# Design review: a minibinder for protein-N(Pi)-phosphohistidine--sugar phosphotransferase

The target is protein-N(Pi)-phosphohistidine--sugar phosphotransferase from Lactobacillaceae.

Target sequence: MDMDIFATEGQTDVKTYQDAILLAGKILLEHDAVDEAFSRACIDRETNFPTGLFLNEQLGIAIPHASSKLVKRSTISFVRLREPVSFGRMEDANQKVRCNYLFNLALADGNQHLTMLRQLMRLFPKQEFIDSISKLPIKELPEYLINQF

Starting binder sequence: SENERLEAAFSAGKASQEELEIAMDLYLKAAQTVESKEEASPEELETDANAYDNLYRAFFWFVMTQ

A model of the two together, with the target as the first chain:
């Protein structure tokens, strides 16, 4: 388990999916986890292959990602958005979902993509997990998420 | 193709959890085949990108059936 996790609160000035991805990616770049092109690649991919998940009327989650070739060290940048931000829906790019949370996935190879997706498959259905990422102080979320993965 | 069969099952809401996990493993294997090459053609890069798209779509369907 050689993965770092960072958590950031997105303020109300974060209005677009591009804003949200740039906020998440800034942390990744500052910690030398990714190439300088990573956030733009996530945004470009999001435009054509959106990652927004509609879980219910009160809950949307996005999982932006890009080529593993742009990743220096596997890292998750989590963003909790004060106001939900609209993303294209993973199943239909012509539809939108208002996302409360962003998991920006900087994953160094395909095995790590699969492993992370399996973790999210286990966790996203759990109301206790959703309640925790909503309610815990942002400073506690990196350790909480590490323990869940 | 296997991808067409799985997409039909996803669209019909008929894929089991086991089928989704098998599909995810197959999509990962396809991506790894391209990524193991020192140089990839434009066609191989498109195959790699499609494999990741399909991997994430299988994940989507799993989440939506919970």
């Amino acid at each position: 388990m050689d993965m770092d996790i960072f958590a950031t609160e997105g303020q109300t000035d974060v209005k677009t999916y591009q804003d949200a991805i740039l906020l998440a990616g800034k942390i990744l770049l500052e910690h030398d986890a990714v190439d300088e092109a990573f956030s733009r690649a996530c945004i470009d991919r999001e435009t054509n292959f959106p990652t927004g998940l509609f879980l219910n009327e009160q809950l949307g989650i996005a999982i932006p990602h890009a080529s593993s070739k742009l990743v220096k060290r596997s890292t998750i940048s989590f963003v909790r958005l004060r106001e939900p931000v609209s993303f294209g829906r993973m199943e239909d790019a012509n539809q939108k979902v208002r996302c409360n949370y962003l998991f920006n996935l900087a994953l160094a190879d395909g095995n790590q993509h699969l492993t992370m997706l399996r973790q999210l498959m286990r966790l996203f259905p759990k109301q206790e997990f959703i309640d925790s990422i909503s309610k815990l102080p942002i400073k506690e979320l990196p350790e909480y998420l590490i323990n869940q993965f | 193709s296997e991808n067409e069969r799985l997409e039909a099952a996803f669209s019909a809401g008929k894929a089991s959890q086991e089928e989704l996990e098998i599909a995810m493993d197959l999509y990962l294997k396809a991506a790894q085949t391209v990524e193991s090459k020192e140089e990839a053609s434009p066609e191989e890069l498109e195959t790699d990108a499609n494999a990741y798209d399909n991997l994430y779509r299988a994940f989507f369907w799993f989440v939506m059936t919970q």

All structures and outcomes below are computed predictions, and none has been tested in an experiment.

## 1. Arg57 to Pro and Phe62 to Leu

The first design changes binder Arg57 to Pro and Phe62 to Leu, both in helix 3. Verdict: a predicted loss against the starting sequence, which remains the parent. Neither binder is placed reliably on the target, so contacts cannot explain the result. Proline tends to break helices, but its effect cannot be separated from that of the leucine.

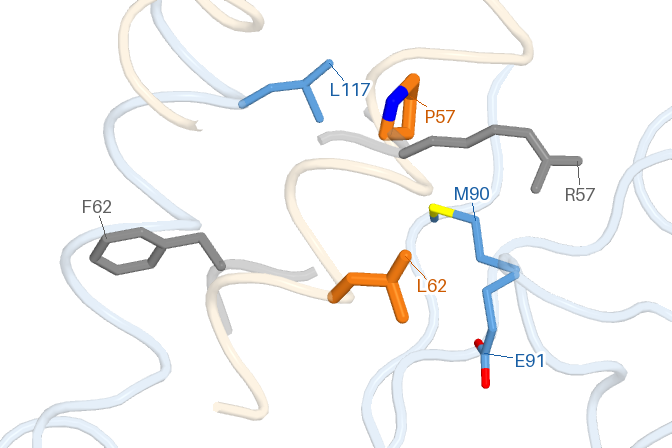
Phe62 to Leu and Arg57 to Pro near target Met90, Glu91 and Leu117, with the old binder laid onto the new pose, old side chains gray, new ones orange and target residues blue. Each close-up shows one of several predicted models, with close polar atoms joined by dashes; only those that persist from model to model count as bonds in the text.

## 2. Asp53 to Phe and Phe59 to Val

Asp53 to Phe and Phe59 to Val are evaluated together in helix 3, and the resulting binder is predicted to be looser than the parent sequence. One substitution adds an aromatic ring and the other removes one. With no dependable pose on either side, the cause stays open.

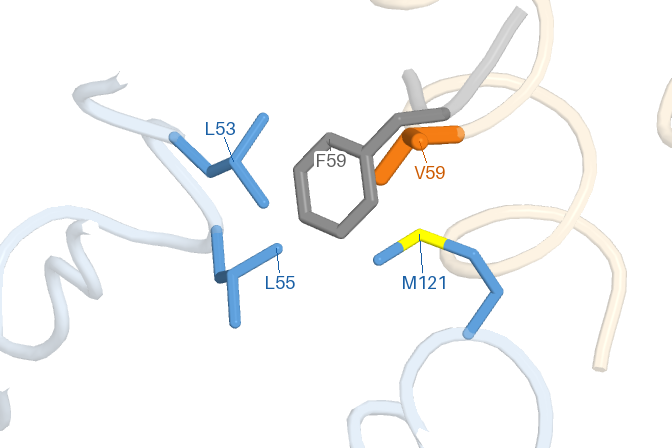
Phe59 to Val near target Leu53, Leu55 and Met121, with the old binder laid onto the new pose.

## 3. Leu28 to Trp and Phe59 to Tyr

As far as predicted binding goes, changing binder Leu28 to Trp and Phe59 to Tyr is detrimental. Helix 2 gains bulk and helix 3 gains a hydroxyl group, but the binder's placement remains uncertain and neither change can be singled out.

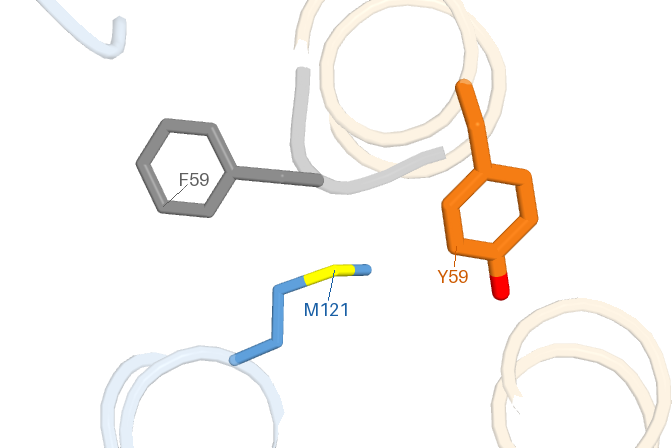
Phe59 to Tyr near target Met121, with the old binder laid onto the new pose.

## 4. Phe59 to His

This design changes only binder Phe59 to His. Verdict: a predicted loss, so the parent sequence stands. There are no trustworthy contacts to compare, though the result suggests that this helix 3 position prefers a hydrophobic ring to a smaller, polar one.

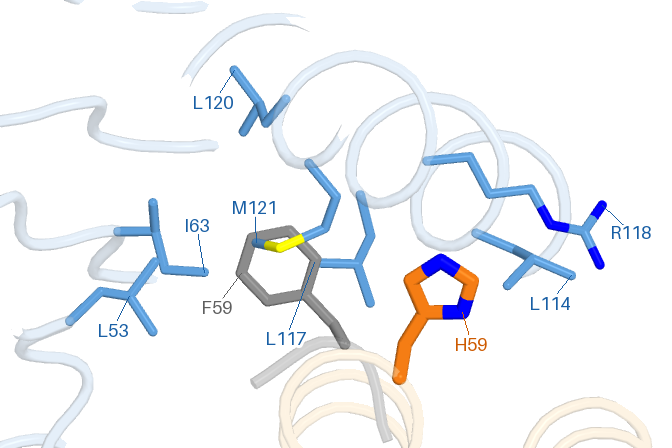
Phe59 to His among target Leu53, Ile63, Leu117 and Met121.

## 5. Asp48 to Tyr and Asp53 to His

With Asp48 to Tyr and Asp53 to His in helix 3, the binder is predicted to be far tighter than the parent sequence, and both substitutions are carried forward. It now adopts a defined pose, yet Tyr48 only grazes target Arg45 and His53 has no consistent partner. Direct contacts therefore explain little. Removing two negative charges, or two residues that form helices poorly, may help, but neither substitution can take the credit alone.

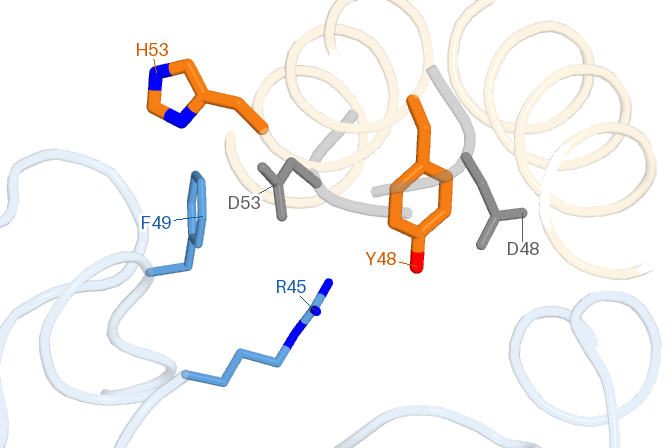
Asp53 to His and Asp48 to Tyr near target Arg45 and Phe49.

## 6. Leu28 to Lys and Glu35 to Gln

For modelled binding, Leu28 to Lys with Glu35 to Gln is strongly detrimental. In the parent's helix 2, Leu28 rests against target Gly110, Asn111 and Leu114. Binder Glu35 lies against target Asp109 and hydrogen-bonds to Ser68 and the Gly110 backbone. The variant has no reliable pose. Lysine probably suits the leucine's packing site poorly, and neutral glutamine may accept hydrogen bonds less strongly than glutamate.

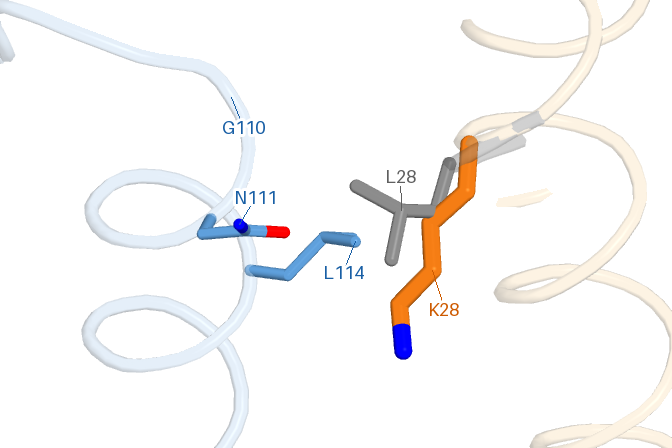
Leu28 to Lys beside target Gly110, Asn111 and Leu114.

## 7. Ser1 to Asn

The substitution here is Ser1 to Asn, in the loop at the binder's N-terminus. Verdict: a predicted gain, and Asn1 joins the parent sequence. Neither residue makes lasting contact with the target, so the contacts offer no explanation.

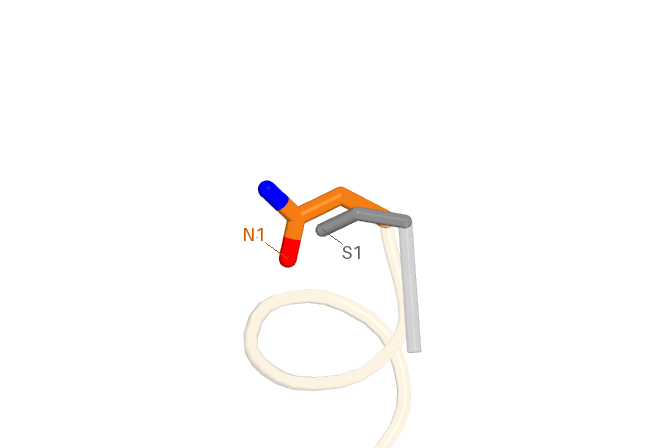
Ser1 to Asn, with no target residue close enough to draw.

## 8. Phe59 to Arg

Binder Phe59 to Arg is under evaluation, and the result is expected to bind far more loosely than the parent sequence. The phenylalanine sits in a hydrophobic pocket formed by target Ile63, Met90, Leu117, Leu120, Met121 and Phe124. With arginine, the binder loses its defined placement. Burying a charge there is probably costly, which agrees with the loss predicted for polar histidine.

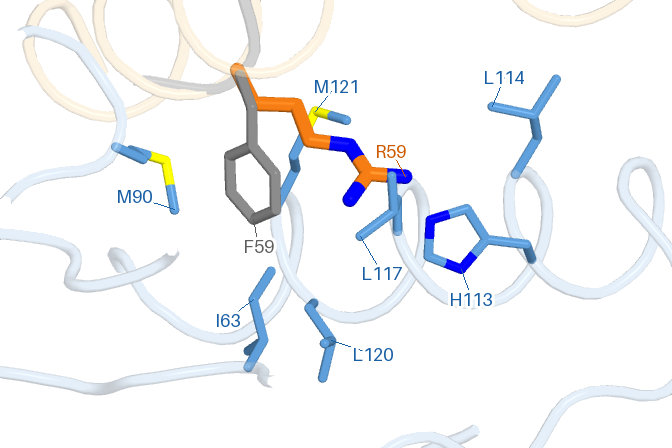
Phe59 to Arg among target Ile63, Met90, Leu117 and Met121, with the variant laid onto the earlier design's pose.

## 9. Met24 to Tyr and Leu28 to Ser

In terms of predicted affinity, Met24 to Tyr with Leu28 to Ser in helix 2 is strongly detrimental. Binder Tyr24 keeps the methionine's contacts with target Leu114 and Arg118. Ser28, however, only brushes target Leu114, where leucine covers Gly110, Asn111 and Leu114. Binder Met64 also shifts from target Leu55 to Phe54. Lost packing at position 28 is a plausible cause, although the tyrosine may contribute.

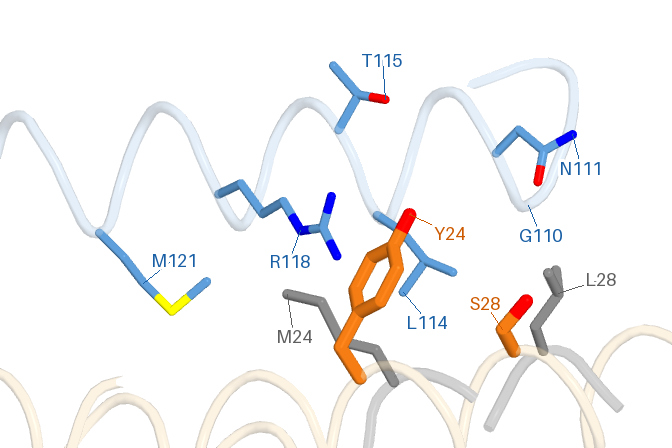
Met24 to Tyr and Leu28 to Ser near target Gly110, Asn111, Leu114 and Arg118.

## 10. Leu55 to Phe

This design takes binder Leu55 to Phe in helix 3. Verdict: a predicted loss. Leucine touches target Leu114 and Leu117, whereas the ring meets Leu117 and Met121.

Elsewhere, binder Tyr52 trades its hydrogen bond to target His65 for one to the Phe49 backbone. Binder Leu28 and Met64 lose contact with target Asn111 and Leu55, respectively. In return, the binder's Glu35 backbone hydrogen-bonds to target Lys69, and binder Val63 reaches target Pro125. The larger side chain seems to push the interface into a less favorable fit.

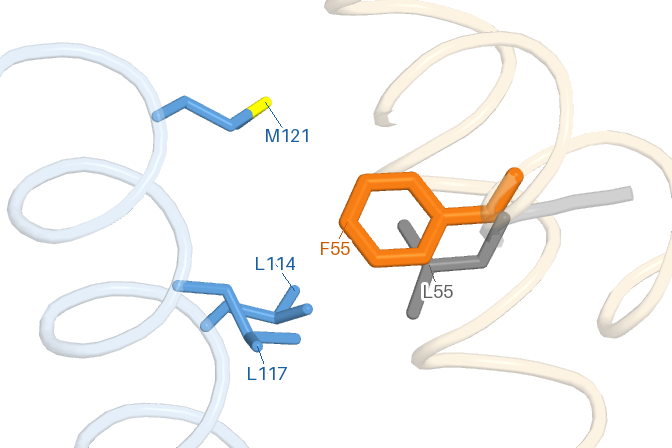
Leu55 to Phe beside target Leu114, Leu117 and Met121.

## 11. Tyr27 to Gln

Tyr27 to Gln in helix 2 gives a binder computed to be far looser than the parent sequence. The tyrosine lies against target His113 and Leu114, and the glutamine variant cannot be placed with confidence. A flexible polar chain probably cannot replace the ring's broad packing surface.

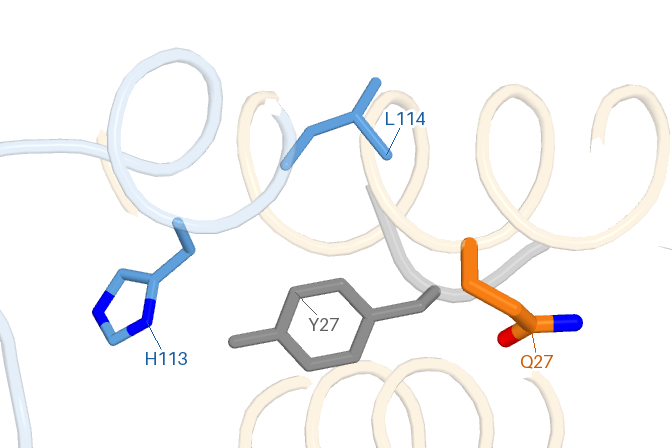
Tyr27 to Gln beside target His113 and Leu114.

## 12. Val63 to Leu

As far as predicted binding goes, binder Val63 to Leu is beneficial, and it is carried forward. Near the end of helix 3, valine reaches only target Met121. Leucine keeps that contact and adds target Leu53 and Pro125. Its extra length appears to cover more of this nonpolar patch.

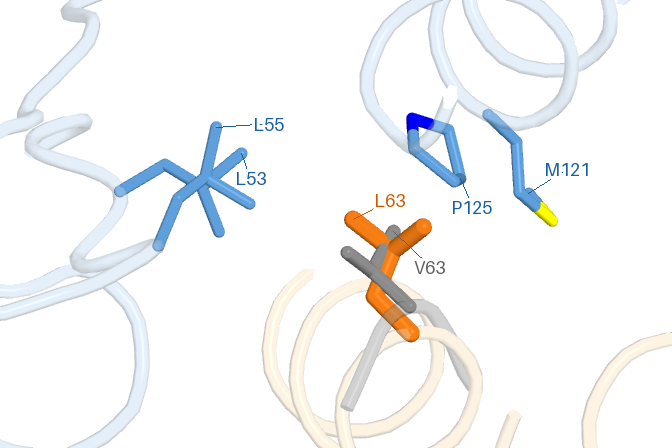
Val63 to Leu near target Leu53, Leu55, Met121 and Pro125.

## 13. Tyr48 to Leu

Here binder Tyr48 changes to Leu. Verdict: a predicted loss. Tyrosine has no persistent target contact in the current parent, and leucine has none either. In helix 2, the salt bridge to target Arg118 passes from binder Glu21 to Asp25. Binder Met24 leaves target Arg118 and gains Leu117 and Met121, while binder Leu20 loses target Met121. These shifts suggest an indirect effect on how the binder sits, but do not establish a cause.

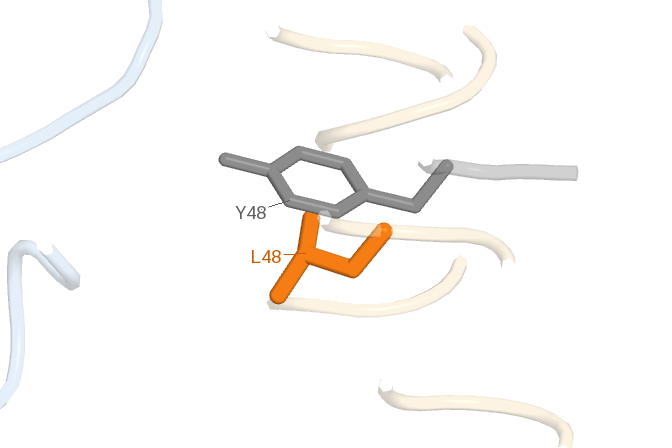
Tyr48 to Leu, with no target residue near enough to show.

## 14. Met24 to Val and Leu55 to Val

Met24 to Val and Leu55 to Val are evaluated together, and the binder is predicted to be far looser than the parent sequence. In the parent, both residues touch target Leu114, with Met24 also reaching target Arg118 and Leu55 reaching target Leu117. The variant has no settled pose. Valine is shorter and less favorable in helices, so either substitution could weaken the packing.

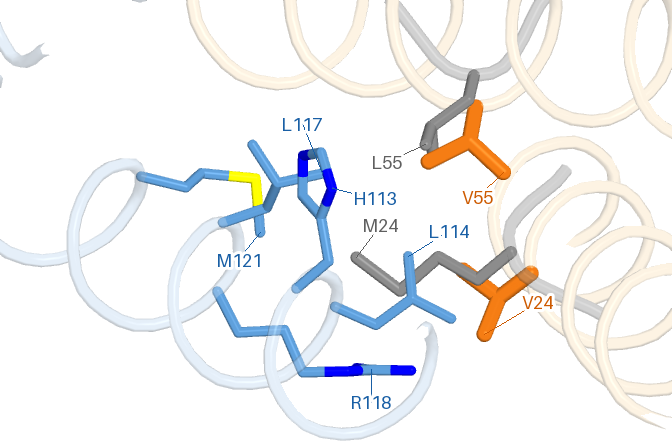
Met24 to Val and Leu55 to Val near target Leu114, Leu117 and Arg118.

## 15. Glu35 to Ile and Phe60 to Val

For computed binding, Glu35 to Ile with Phe60 to Val is strongly detrimental, and the binder's position becomes uncertain. Isoleucine cannot make the glutamate's hydrogen bonds to target Ser68 and the Gly110 backbone. Valine lacks the ring that helix 3 sets against target Leu53, Met90 and Glu91. Either loss, or both, could account for the result.

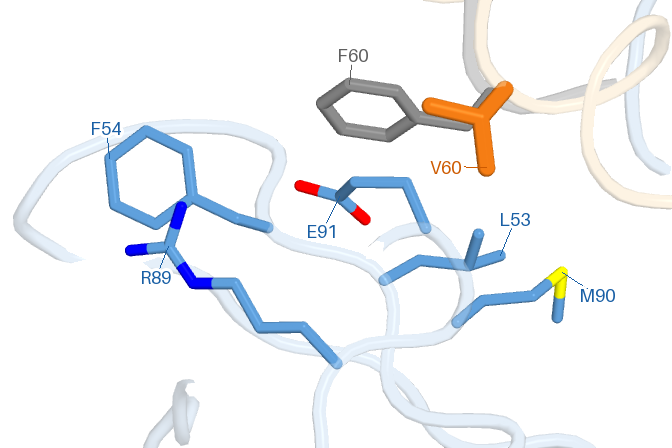
Phe60 to Val near target Leu53, Met90 and Glu91.

## 16. Phe59 to Val and Phe62 to Asp

This design combines binder Phe59 to Val with Phe62 to Asp. Verdict: a large predicted loss, with no dependable pose. In the parent, Phe59 contacts target Leu53, Met90, Met121 and Phe124, and Phe62 also leans on Met121. Valine probably underfills the pocket, while aspartate would bring a charge next to a nonpolar side chain. Their shares of the loss are unknown.

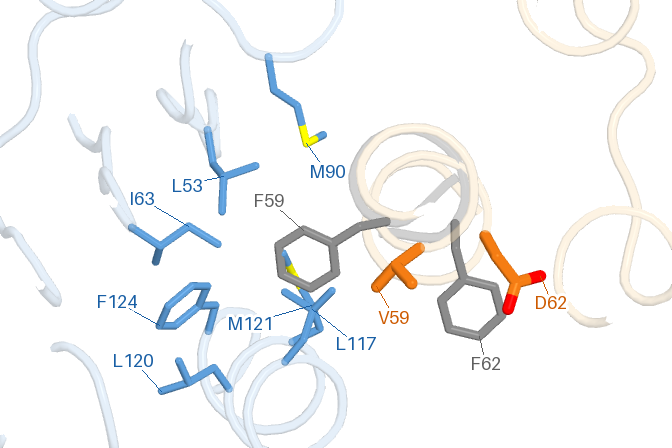
Phe59 to Val and Phe62 to Asp near target Leu53, Met90, Met121 and Phe124.

## 17. Leu20 to Val and His53 to Tyr

With Leu20 to Val in helix 2 and His53 to Tyr in helix 3, the binder is expected to be far looser than the parent sequence. Leucine's packing against target Met121 dwindles to a glancing touch. Histidine rests on target Phe49, whereas tyrosine only skims Glu91. Binder Phe59 gains target Leu117, but binder Tyr52 loses its hydrogen bond to target His65, and binder Leu55 parts from target Leu114. Several weakened contacts may add up here.

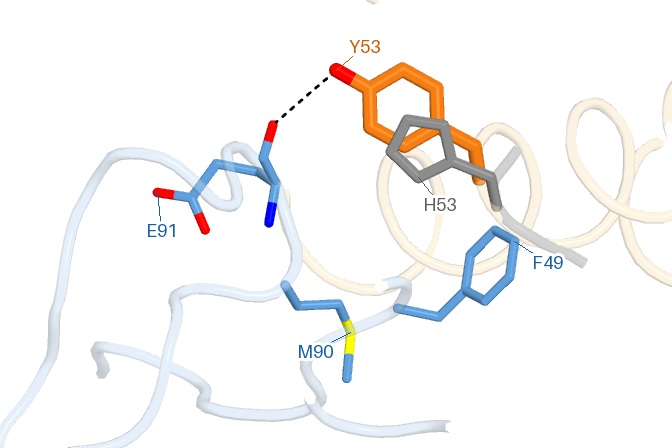
His53 to Tyr near target Phe49, Met90 and Glu91.

## 18. Tyr52 to Asp

As far as predicted binding goes, binder Tyr52 to Asp in helix 3 is beneficial, and it is kept. Tyrosine lies against target Arg45, Phe49 and His65 and hydrogen-bonds to His65. Aspartate gives up Phe49, retains both interactions with His65 and forms a salt bridge with Arg45. This charge pairing probably outweighs the lost ring.

Elsewhere, binder Val34 gains target Lys69 and binder Phe59 gains target Ile63 and Leu117, while binder Tyr56 loses a hydrogen bond to target His65.

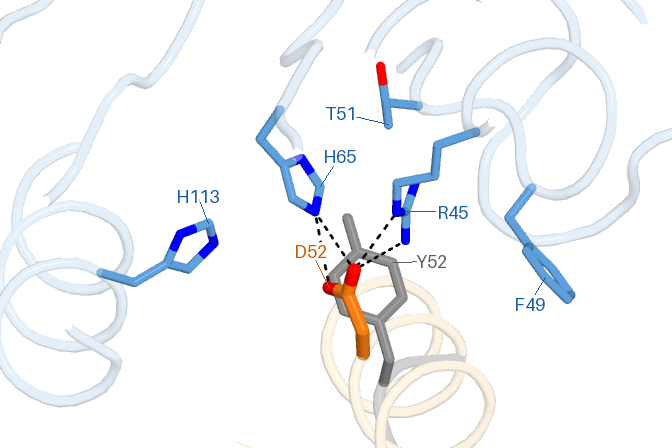
Tyr52 to Asp near target Arg45, Phe49 and His65.

## The best design and what the target favors

Design 18 is the best overall, with a confidently modelled interface and far better predicted binding than the start. It carries Ser1 to Asn, Asp48 to Tyr, Tyr52 to Asp, Asp53 to His and Val63 to Leu.

Final binder sequence: NENERLEAAFSAGKASQEELEIAMDLYLKAAQTVESKEEASPEELETYANADHNLYRAFFWFLMTQ

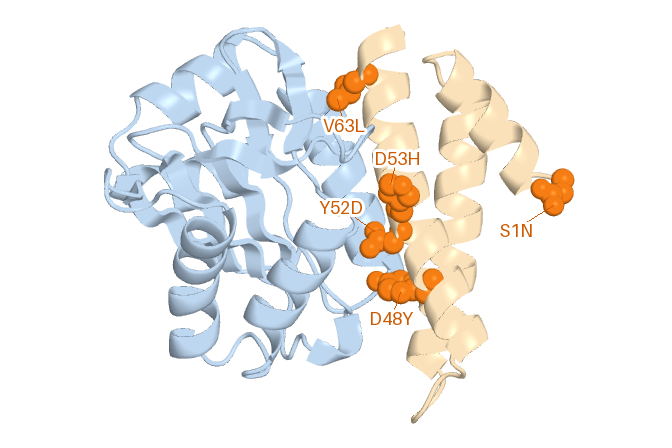
The whole final complex, with the target pale blue, the binder pale orange and side chains that differ from the start as orange spheres.

The predictions favor a large hydrophobic face on binder helix 3. At its center, Phe59 fills the pocket of target Leu53, Ile63, Met90, Leu117, Met121 and Phe124, flanked by binder Tyr56, Phe60 and Phe62. Size matters at the binder's aliphatic positions: leucine is preferred to phenylalanine at 55 and to valine at 63. On helix 2, Leu20, Met24, Tyr27 and Leu28 cover the target helix from Gly110 to Met121, although only Tyr27 is tested alone.

Around this core, the predictions favor matched polar groups. Binder Asp52 pairs with target Arg45 and His65, and binder Glu35 with target Ser68 and the Gly110 backbone. Binder Glu21 pairs with target Arg118 but is never varied. The binder's Asn1 and its Tyr48 and His53 combination are also worth keeping, though direct contacts say little about why.

The predictions argue against polar or charged residues at binder position 59 and against trading the ring at 27 for glutamine. Less directly, the paired substitutions warn against shrinking the hydrophobic contact residues, removing the carboxylate at 35 or putting proline in helix 3.